Q: The target is a PUA domain-containing protein from Nitrososphaerota.

Target sequence: MKYRKPARKERTLINRALNRWGAFEFFKGKLLMIQENASKIVCVMPAELEVITRMQPYHAGLAIGELKKQFVPSMAGADLFVRSGKRNEFYIIVNENAEKLVLYGRDIMGESIVEASDTLGENELVILLNSRLEAIGIGRTRFAGRSILQKGKVTVTTLNDAGYYLREEG

Starting minibinder sequence: MDIDDLTDEDIEKLAKRIVDFIKEIDEEEIPPKFRFPKDNPVVRKVVKRIKEEMLGRVFKNPETREKMLKLLD

A model of the two together, with the target as the first chain:
């Protein structure tokens, strides 16, 4: 297990995620670290805690997501992005019925989507919000634009256990 | 700065800032975590002070805080 600063490519992936979900401003004055074991977990803490990195922690900070081919937010990371960032087209709002289904790892039918941007492409990673604009899950679009809202089809798949997968490694 | 140069005052400020961060974020079931090895005396002081700070914010009675601190050892 290693606790280290991100490499250049890893920082690029994290910065893309911050840009995707409008969270750059919150992360000014923050330190990003990688907890590496079987997977790469991104952790954040205030920059004034930098001395902690020299105490050889097993873990330090808030786990906000995992680095794979791209950054995949944890539930804690998604919540942080929503509360501290500027909401944009990469957030999808779902109704109360879909909120319950997302909790059980079920996919989302187009008729259960309250709001999705016309500018979304297919196969894009999105943060799922309930009607109170709280993060409830991570999803991936199956269709682009207005086709995300089409009735009778699953149009957004959920990434089962993405955030709670990171929780289990604690 | 080397961690061996940290004064007791520095350690107290660090512990308070860590607990502030935990409480700032801790509105859900997945708070920030801080886990350290126990082989460095300075690191042990930091961990103890973090525990004391967290307990001081929850329990106002000093005797209760001391009992809970021993249970967390």
């Amino acid at each position: 297990m290693k606790y280290r600063k991100p490499a250049r490519k890893e920082r690029t992936l994290i910065n893309r995620a911050l840009n995707r979900w409008g969270a750059f401003e919150f992360f000014k004055g923050k330190l990003l670290m990688i907890q590496e074991n079987a997977s790469k977990i991104v952790c954040v803490m205030p920059a004034e805690l930098e001395v902690i990195t020299r105490m050889q922690p097993y873990h330090a900070g808030l786990a906000i997501g995992e680095l794979k081919k791209q950054f995949v937010p944890s539930m804690a990371g998604a919540d942080l992005f929503v509360r501290s960032g500027k909401r944009n087209e990469f957030y999808i709002i779902v109704n109360e019925n879909a909120e319950k289904l997302v909790l059980y790892g079920r996919d989302i039918m187009g008729e259960s989507i309250v709001e999705a941007s016309d500018t979304l492409g297919e196969n894009e990673l999105v943060i799922l919000l309930n009607s109170r604009l709280e993060a409830i899950g991570i999803g991936r679009t199956r269709f682009a634009g207005r086709s995300i809202l089409q009735k009778g089809k699953v149009t957004v798949t959920t990434l089962n256990d993405a955030g709670y997968y990171l929780r289990e490694e604690g | 700065m080397d961690i061996d140069d940290l004064t007791d005052e520095d350690i107290e400020k660090l512990a308070k800032r860590i607990v502030d961060f935990i409480k700032e974020i801790d509105e859900e079931e997945i708070p920030p975590k801080f886990r350290f090895p126990k082989d460095n005396p300075v690191v042990r002081k930091v961990v103890k002070r973090i525990k004391e700070e967290m307990l001081g914010r929850v329990f106002k009675n000093p005797e209760t805080r001391e009992k809970m601190l021993k249970l967390l050892d």

All structures and binding outcomes here are computed predictions, not experimental measurements.

What happens with the binder mutation I30L, at a loop residue that rests against target A76?

A: The prediction is essentially unchanged, so the starting design remains the incumbent. Leucine finds no lasting contact with the target, which suggests that touching A76 adds little.

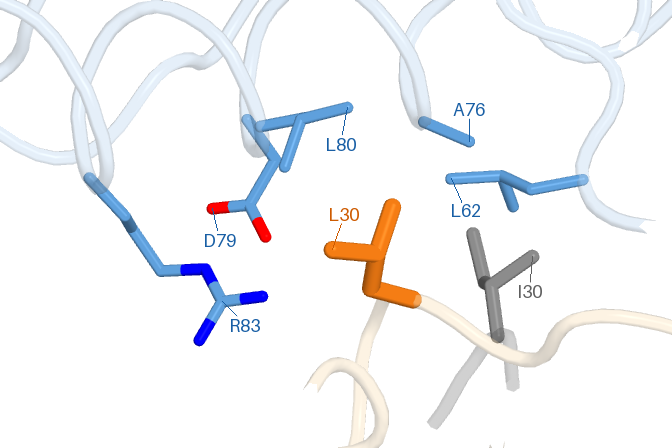
I30L near target L62, A76, D79 and R83, with the old side chain gray, the new one orange and target residues blue. Each close-up shows one of several predicted models, with close polar atoms joined by dashes; some don't hold up in repeat predictions, and the text doesn't count them.

Q: Binder F34, also in a loop, lies against target L49, I52, A60 and G61. What does F34Q do?

A: This variant is expected to be a far weaker binder, and it has no reliable placement on the target. Polar glutamine is probably a poor substitute for an aromatic ring on such a hydrophobic patch.

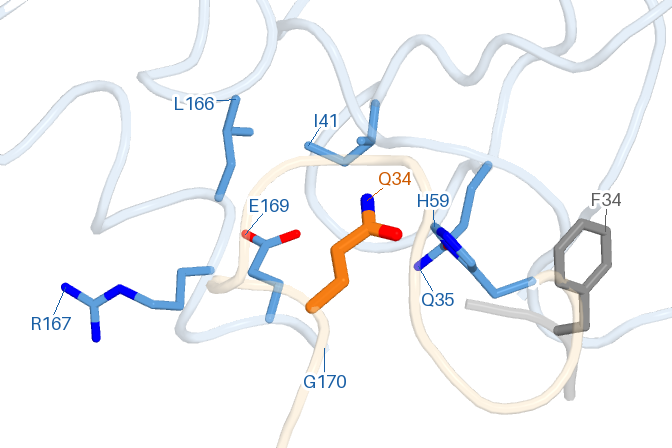
F34Q overlaid on the earlier pose, with target Q35, I41, H59 and L166.

Q: How about R17L/E27L/F36S? Binder R17 touches target P46 and L49 and forms a salt bridge with E48. Binder E27 grazes target R83, and binder F36 covers target I52, M55 and P57.

A: The combination comes out behind in the prediction, with its position on the target uncertain. Losing the charge at 17 or the ring at 36 could be responsible, but the effects cannot be separated.

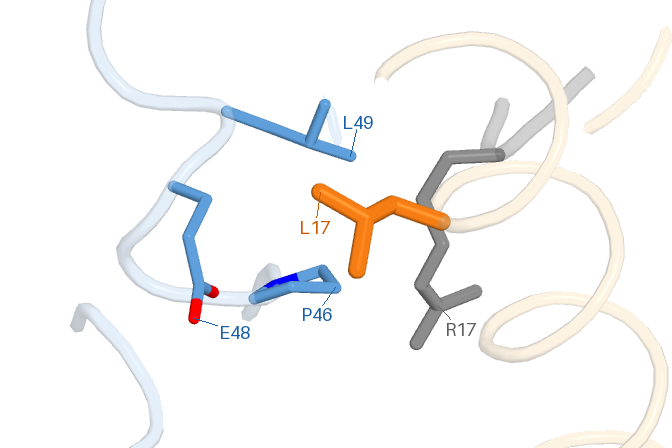
R17L with target P46, E48 and L49.

Q: What about R17F alone, changing that first-helix arginine beside target P46, E48 and L49?

A: It is strongly disfavored by the calculation, which yields no dependable complex. Phenylalanine cannot pair with the acidic target E48, and its rigid ring may fit poorly where a flexible chain lay.

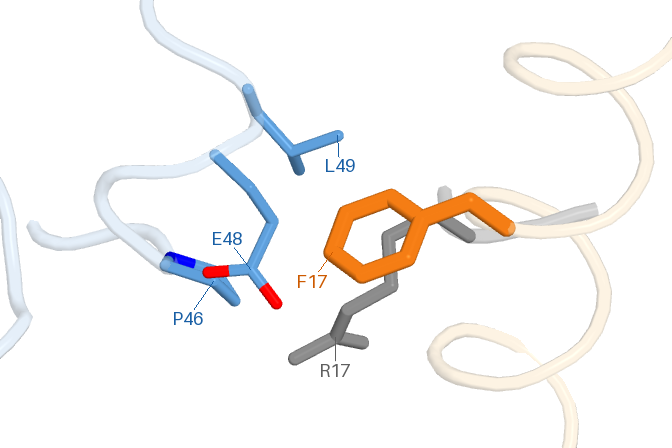
R17F overlaid on the earlier pose, with target P46, E48 and L49.

Q: And R17K, at the same position next to target E48?

A: It is predicted to bind more tightly and becomes the incumbent. Lysine keeps the positive charge and still touches target P46, E48 and L49, although this model lacks the salt bridge. Along the helix, binder F21 gains target V44, binder E24 forms a salt bridge with target K30, and binder I25 reaches target F26. The slimmer cation may let the helix settle better.

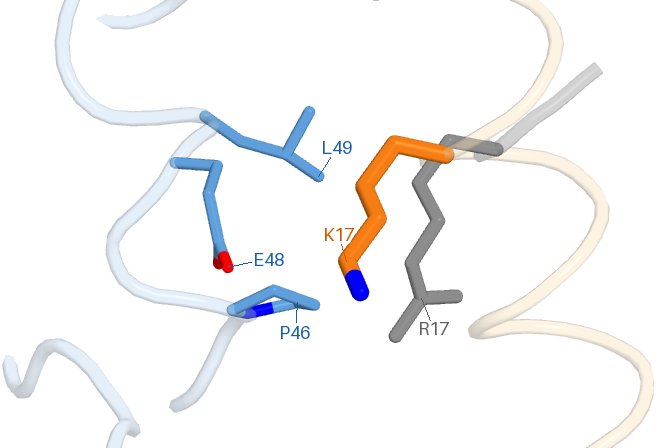
R17K with target P46, E48 and L49.

Q: With K17 carried forward, what does E29D do? This binder loop residue has no persistent partner on the target.

A: The calculation rates it about level with the incumbent, so E29 stays. Aspartate finds no partner either, consistent with a conservative change at a side chain the interface hardly uses.

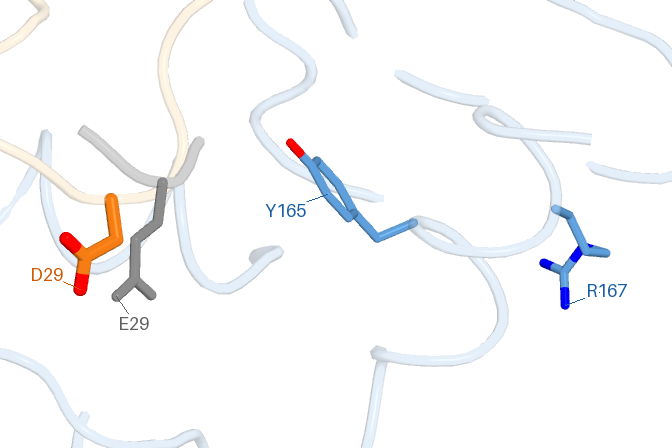
E29D with target Y165 and R167.

Q: How does F36V fare, replacing the binder loop's ring against target I52, M55 and P57?

A: It is predicted to bind much more weakly, and no trustworthy bound arrangement emerges. Valine is hydrophobic too, but it is probably too short to span this patch.

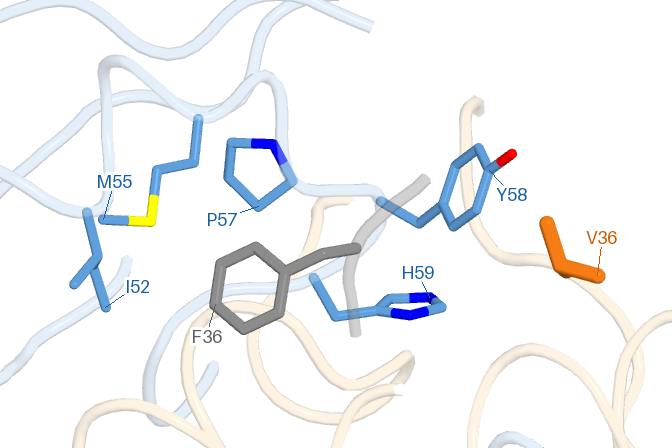
F36V overlaid on the earlier pose, with target I52, M55 and P57.

Q: Near the binder's N-terminus, I3 leans on target R54 and M55. What is the result of I3M?

A: The variant is disfavored by the calculation. Methionine keeps target M55 but loses R54. Elsewhere, binder K17 parts from target E48, and binder I30 from target Y165. A compact, branched side chain may suit this spot better than a flexible one.

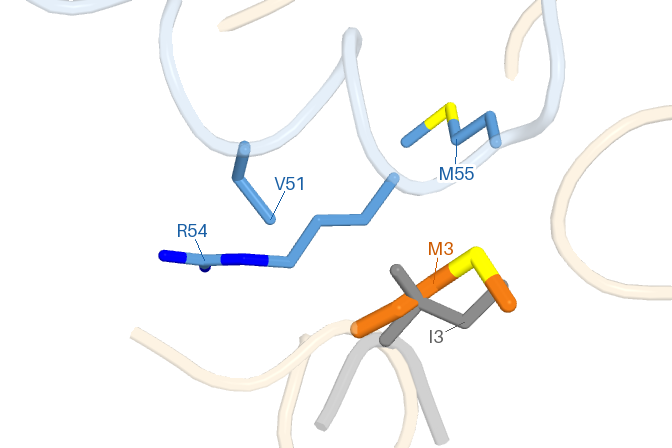
I3M with target V51, R54 and M55.

Q: What about L14R/K17R/R35N? Binder L14 touches target V51, and binder K17 meets target P46, E48 and L49. Binder R35 lies along target Y58 and H59, hydrogen-bonded backbone to backbone.

A: This variant comes out far behind in the prediction, without a credible docking position. It undoes the favorable R17K and puts a charge against hydrophobic target V51. Both may hurt, but no mutation's share is isolated.

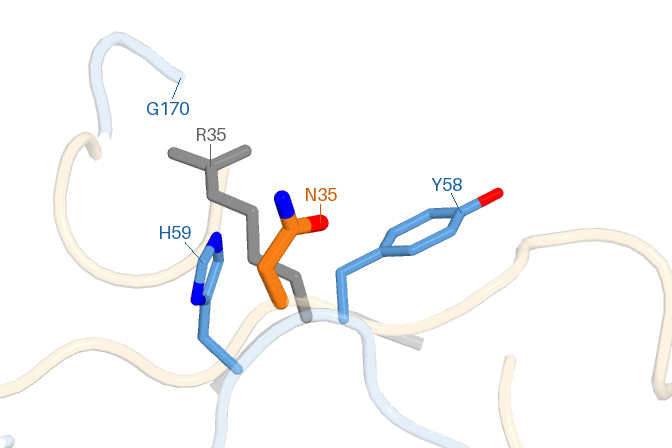
R35N with target Y58, H59 and G170.

Q: What does F34T do to the binder, where the ring meets target L49, I52, A60 and G61?

A: A much weaker binder is expected, and the model cannot place it with confidence. As with glutamine, the likely problem is the loss of a large nonpolar surface.

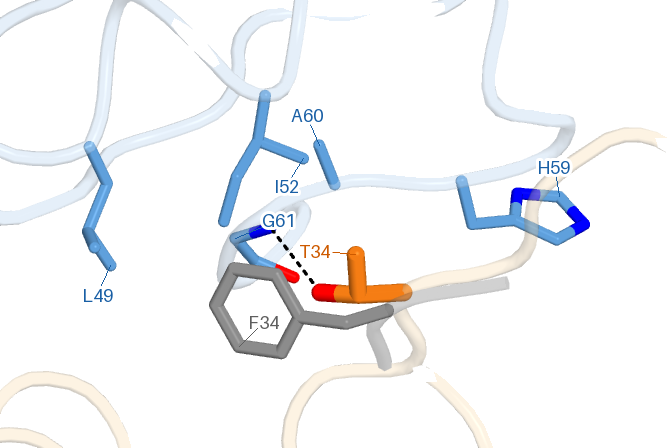
F34T with target L49, I52, A60 and G61.

Q: Binder K33 touches target H59 and E168, hydrogen-bonds to the E168 backbone, and pairs its own backbone with target A60 and G61. How does K33R compare?

A: It is predicted to bind more weakly. Arginine keeps only the backbone bond to target G61, and binder I30 loses target Y165. The charge is the same, so the broader tip of arginine may be what fits poorly.

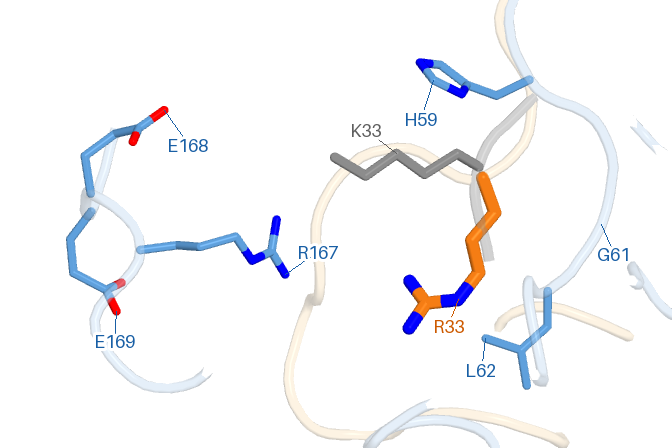
K33R with target H59, G61, E168 and E169.

Q: And F21V/D26Q/K33L? Binder F21 sits against target K30, V44, M45 and P46, binder D26 has no regular contact, and binder K33 has the contacts just described.

A: The set is heavily disfavored by the calculation, leaving the bound geometry unresolved. Shrinking the ring at 21 and removing the amine at 33 are both plausible causes, though this variant cannot distinguish them.

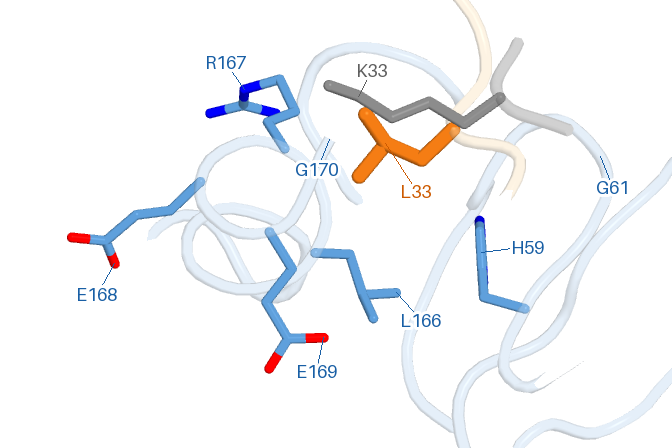
K33L with target H59, G61, E168 and E169.

Q: What happens with F36M, at the binder ring covering target I52, M55 and P57?

A: It comes out behind in the prediction, though by less than valine did. Methionine reaches the same target residues, while binder I30 loses target Y165. Its length probably preserves some packing without matching the broad face of phenylalanine.

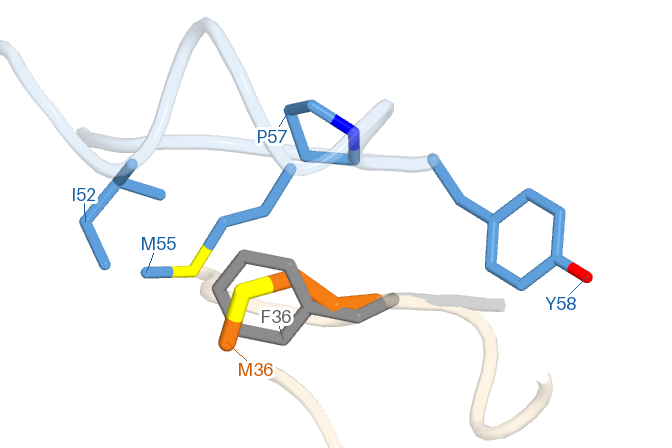
F36M with target I52, M55, P57 and Y58.

Q: How about I25L/E28L/V46L? In the binder's first helix, I25 touches target F26 and L62, while binder E28 has no stable contact. In its second helix, V46 touches target M55.

A: This variant is expected to be a far stronger binder and becomes the incumbent. Binder L25 keeps target F26 but not L62, binder L28 meets target L62 and D79, and binder L46 stays on target M55.

In the starting design, binder E28 lies near the like-charged target D79, so leucine may replace repulsion with packing. The mutations arrive together, however, and none can take the credit alone.

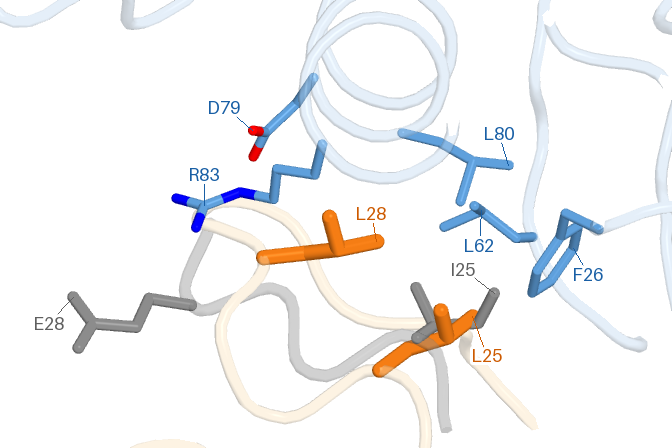
E28L and I25L, the old binder overlaid on the new pose, with target F26, L62 and D79.

Q: With those leucines in place, what does I3V do where the binder meets target R54 and M55?

A: Predicted binding hardly moves, and I3 is retained. Valine holds both contacts, and binder F21 picks up target F26. Together with I3M, this suggests that branching matters more here than length.

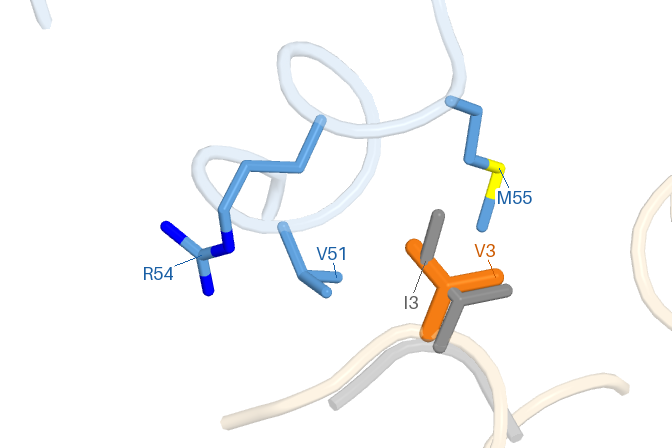
I3V with target V51, R54 and M55.

Q: What about R35A, where the binder loop touches target Y58 and H59 and hydrogen-bonds to their backbone?

A: It comes out about even in the prediction, so the incumbent keeps R35. Alanine preserves both the hydrogen bonds and the packing, implying that this position works mainly through its backbone and the base of its side chain.

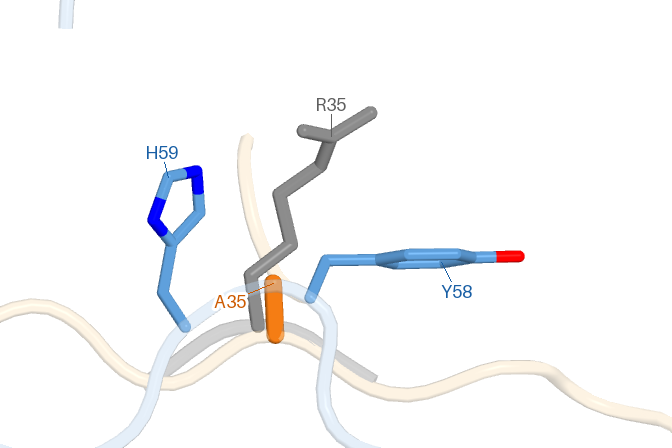
R35A with target Y58 and H59.

Q: Binder P31, in the loop, only brushes target L62. How does P31M fare?

A: It is favored by the calculation and becomes the incumbent. Methionine also just skims target L62, so its own contacts do not explain the gain. Elsewhere, binder F21 gains target F26, and binder L25 regains target L62. Binder L28 leaves target L62 and D79 and takes over from binder E27 in making a backbone hydrogen bond to target R83. Removing the rigid proline may let this region rearrange.

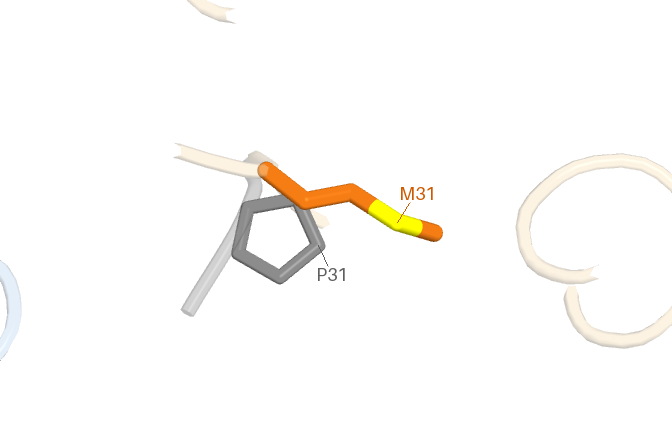
P31M, with no target residue near enough to be drawn.

Q: Which design is best overall?

A: It is the incumbent carrying R17K/I25L/E28L/P31M/V46L, which has a confidently modelled interface and is predicted to bind far more tightly than the start.

Final sequence: MDIDDLTDEDIEKLAKKIVDFIKELDELEIMPKFRFPKDNPVVRKLVKRIKEEMLGRVFKNPETREKMLKLLD

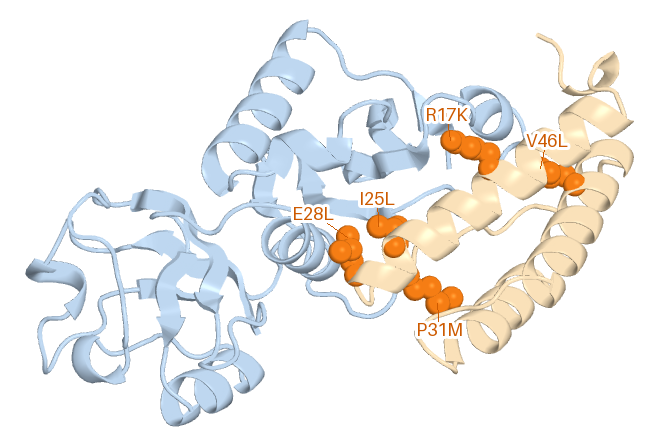
The final complex, with the target pale blue, the binder pale orange and side chains that differ from the start as orange spheres.

Q: What does this target want from a binder?

A: The predictions favor phenylalanine at binder positions 34 and 36, covering the hydrophobic surface around target L49, I52, M55 and P57. They prefer lysine to arginine at binder 17, beside target E48, and at binder 33, near the target's acidic tail. Isoleucine or valine suits binder 3, while binder 35 appears to need mainly its backbone pairing with target Y58 and H59.

Leucines at binder 25, 28 and 46 are favored as a group, and methionine is preferred to proline at 31. Binder F21 packs broadly around target V44 to P46 and looks worth keeping, although it is never changed alone.

The calculations argue against small or polar replacements for the loop's phenylalanines, an aromatic ring at binder 17 and methionine at 3 or 36. More tentatively, they discourage a charge against target V51 or an acidic side chain beside target D79.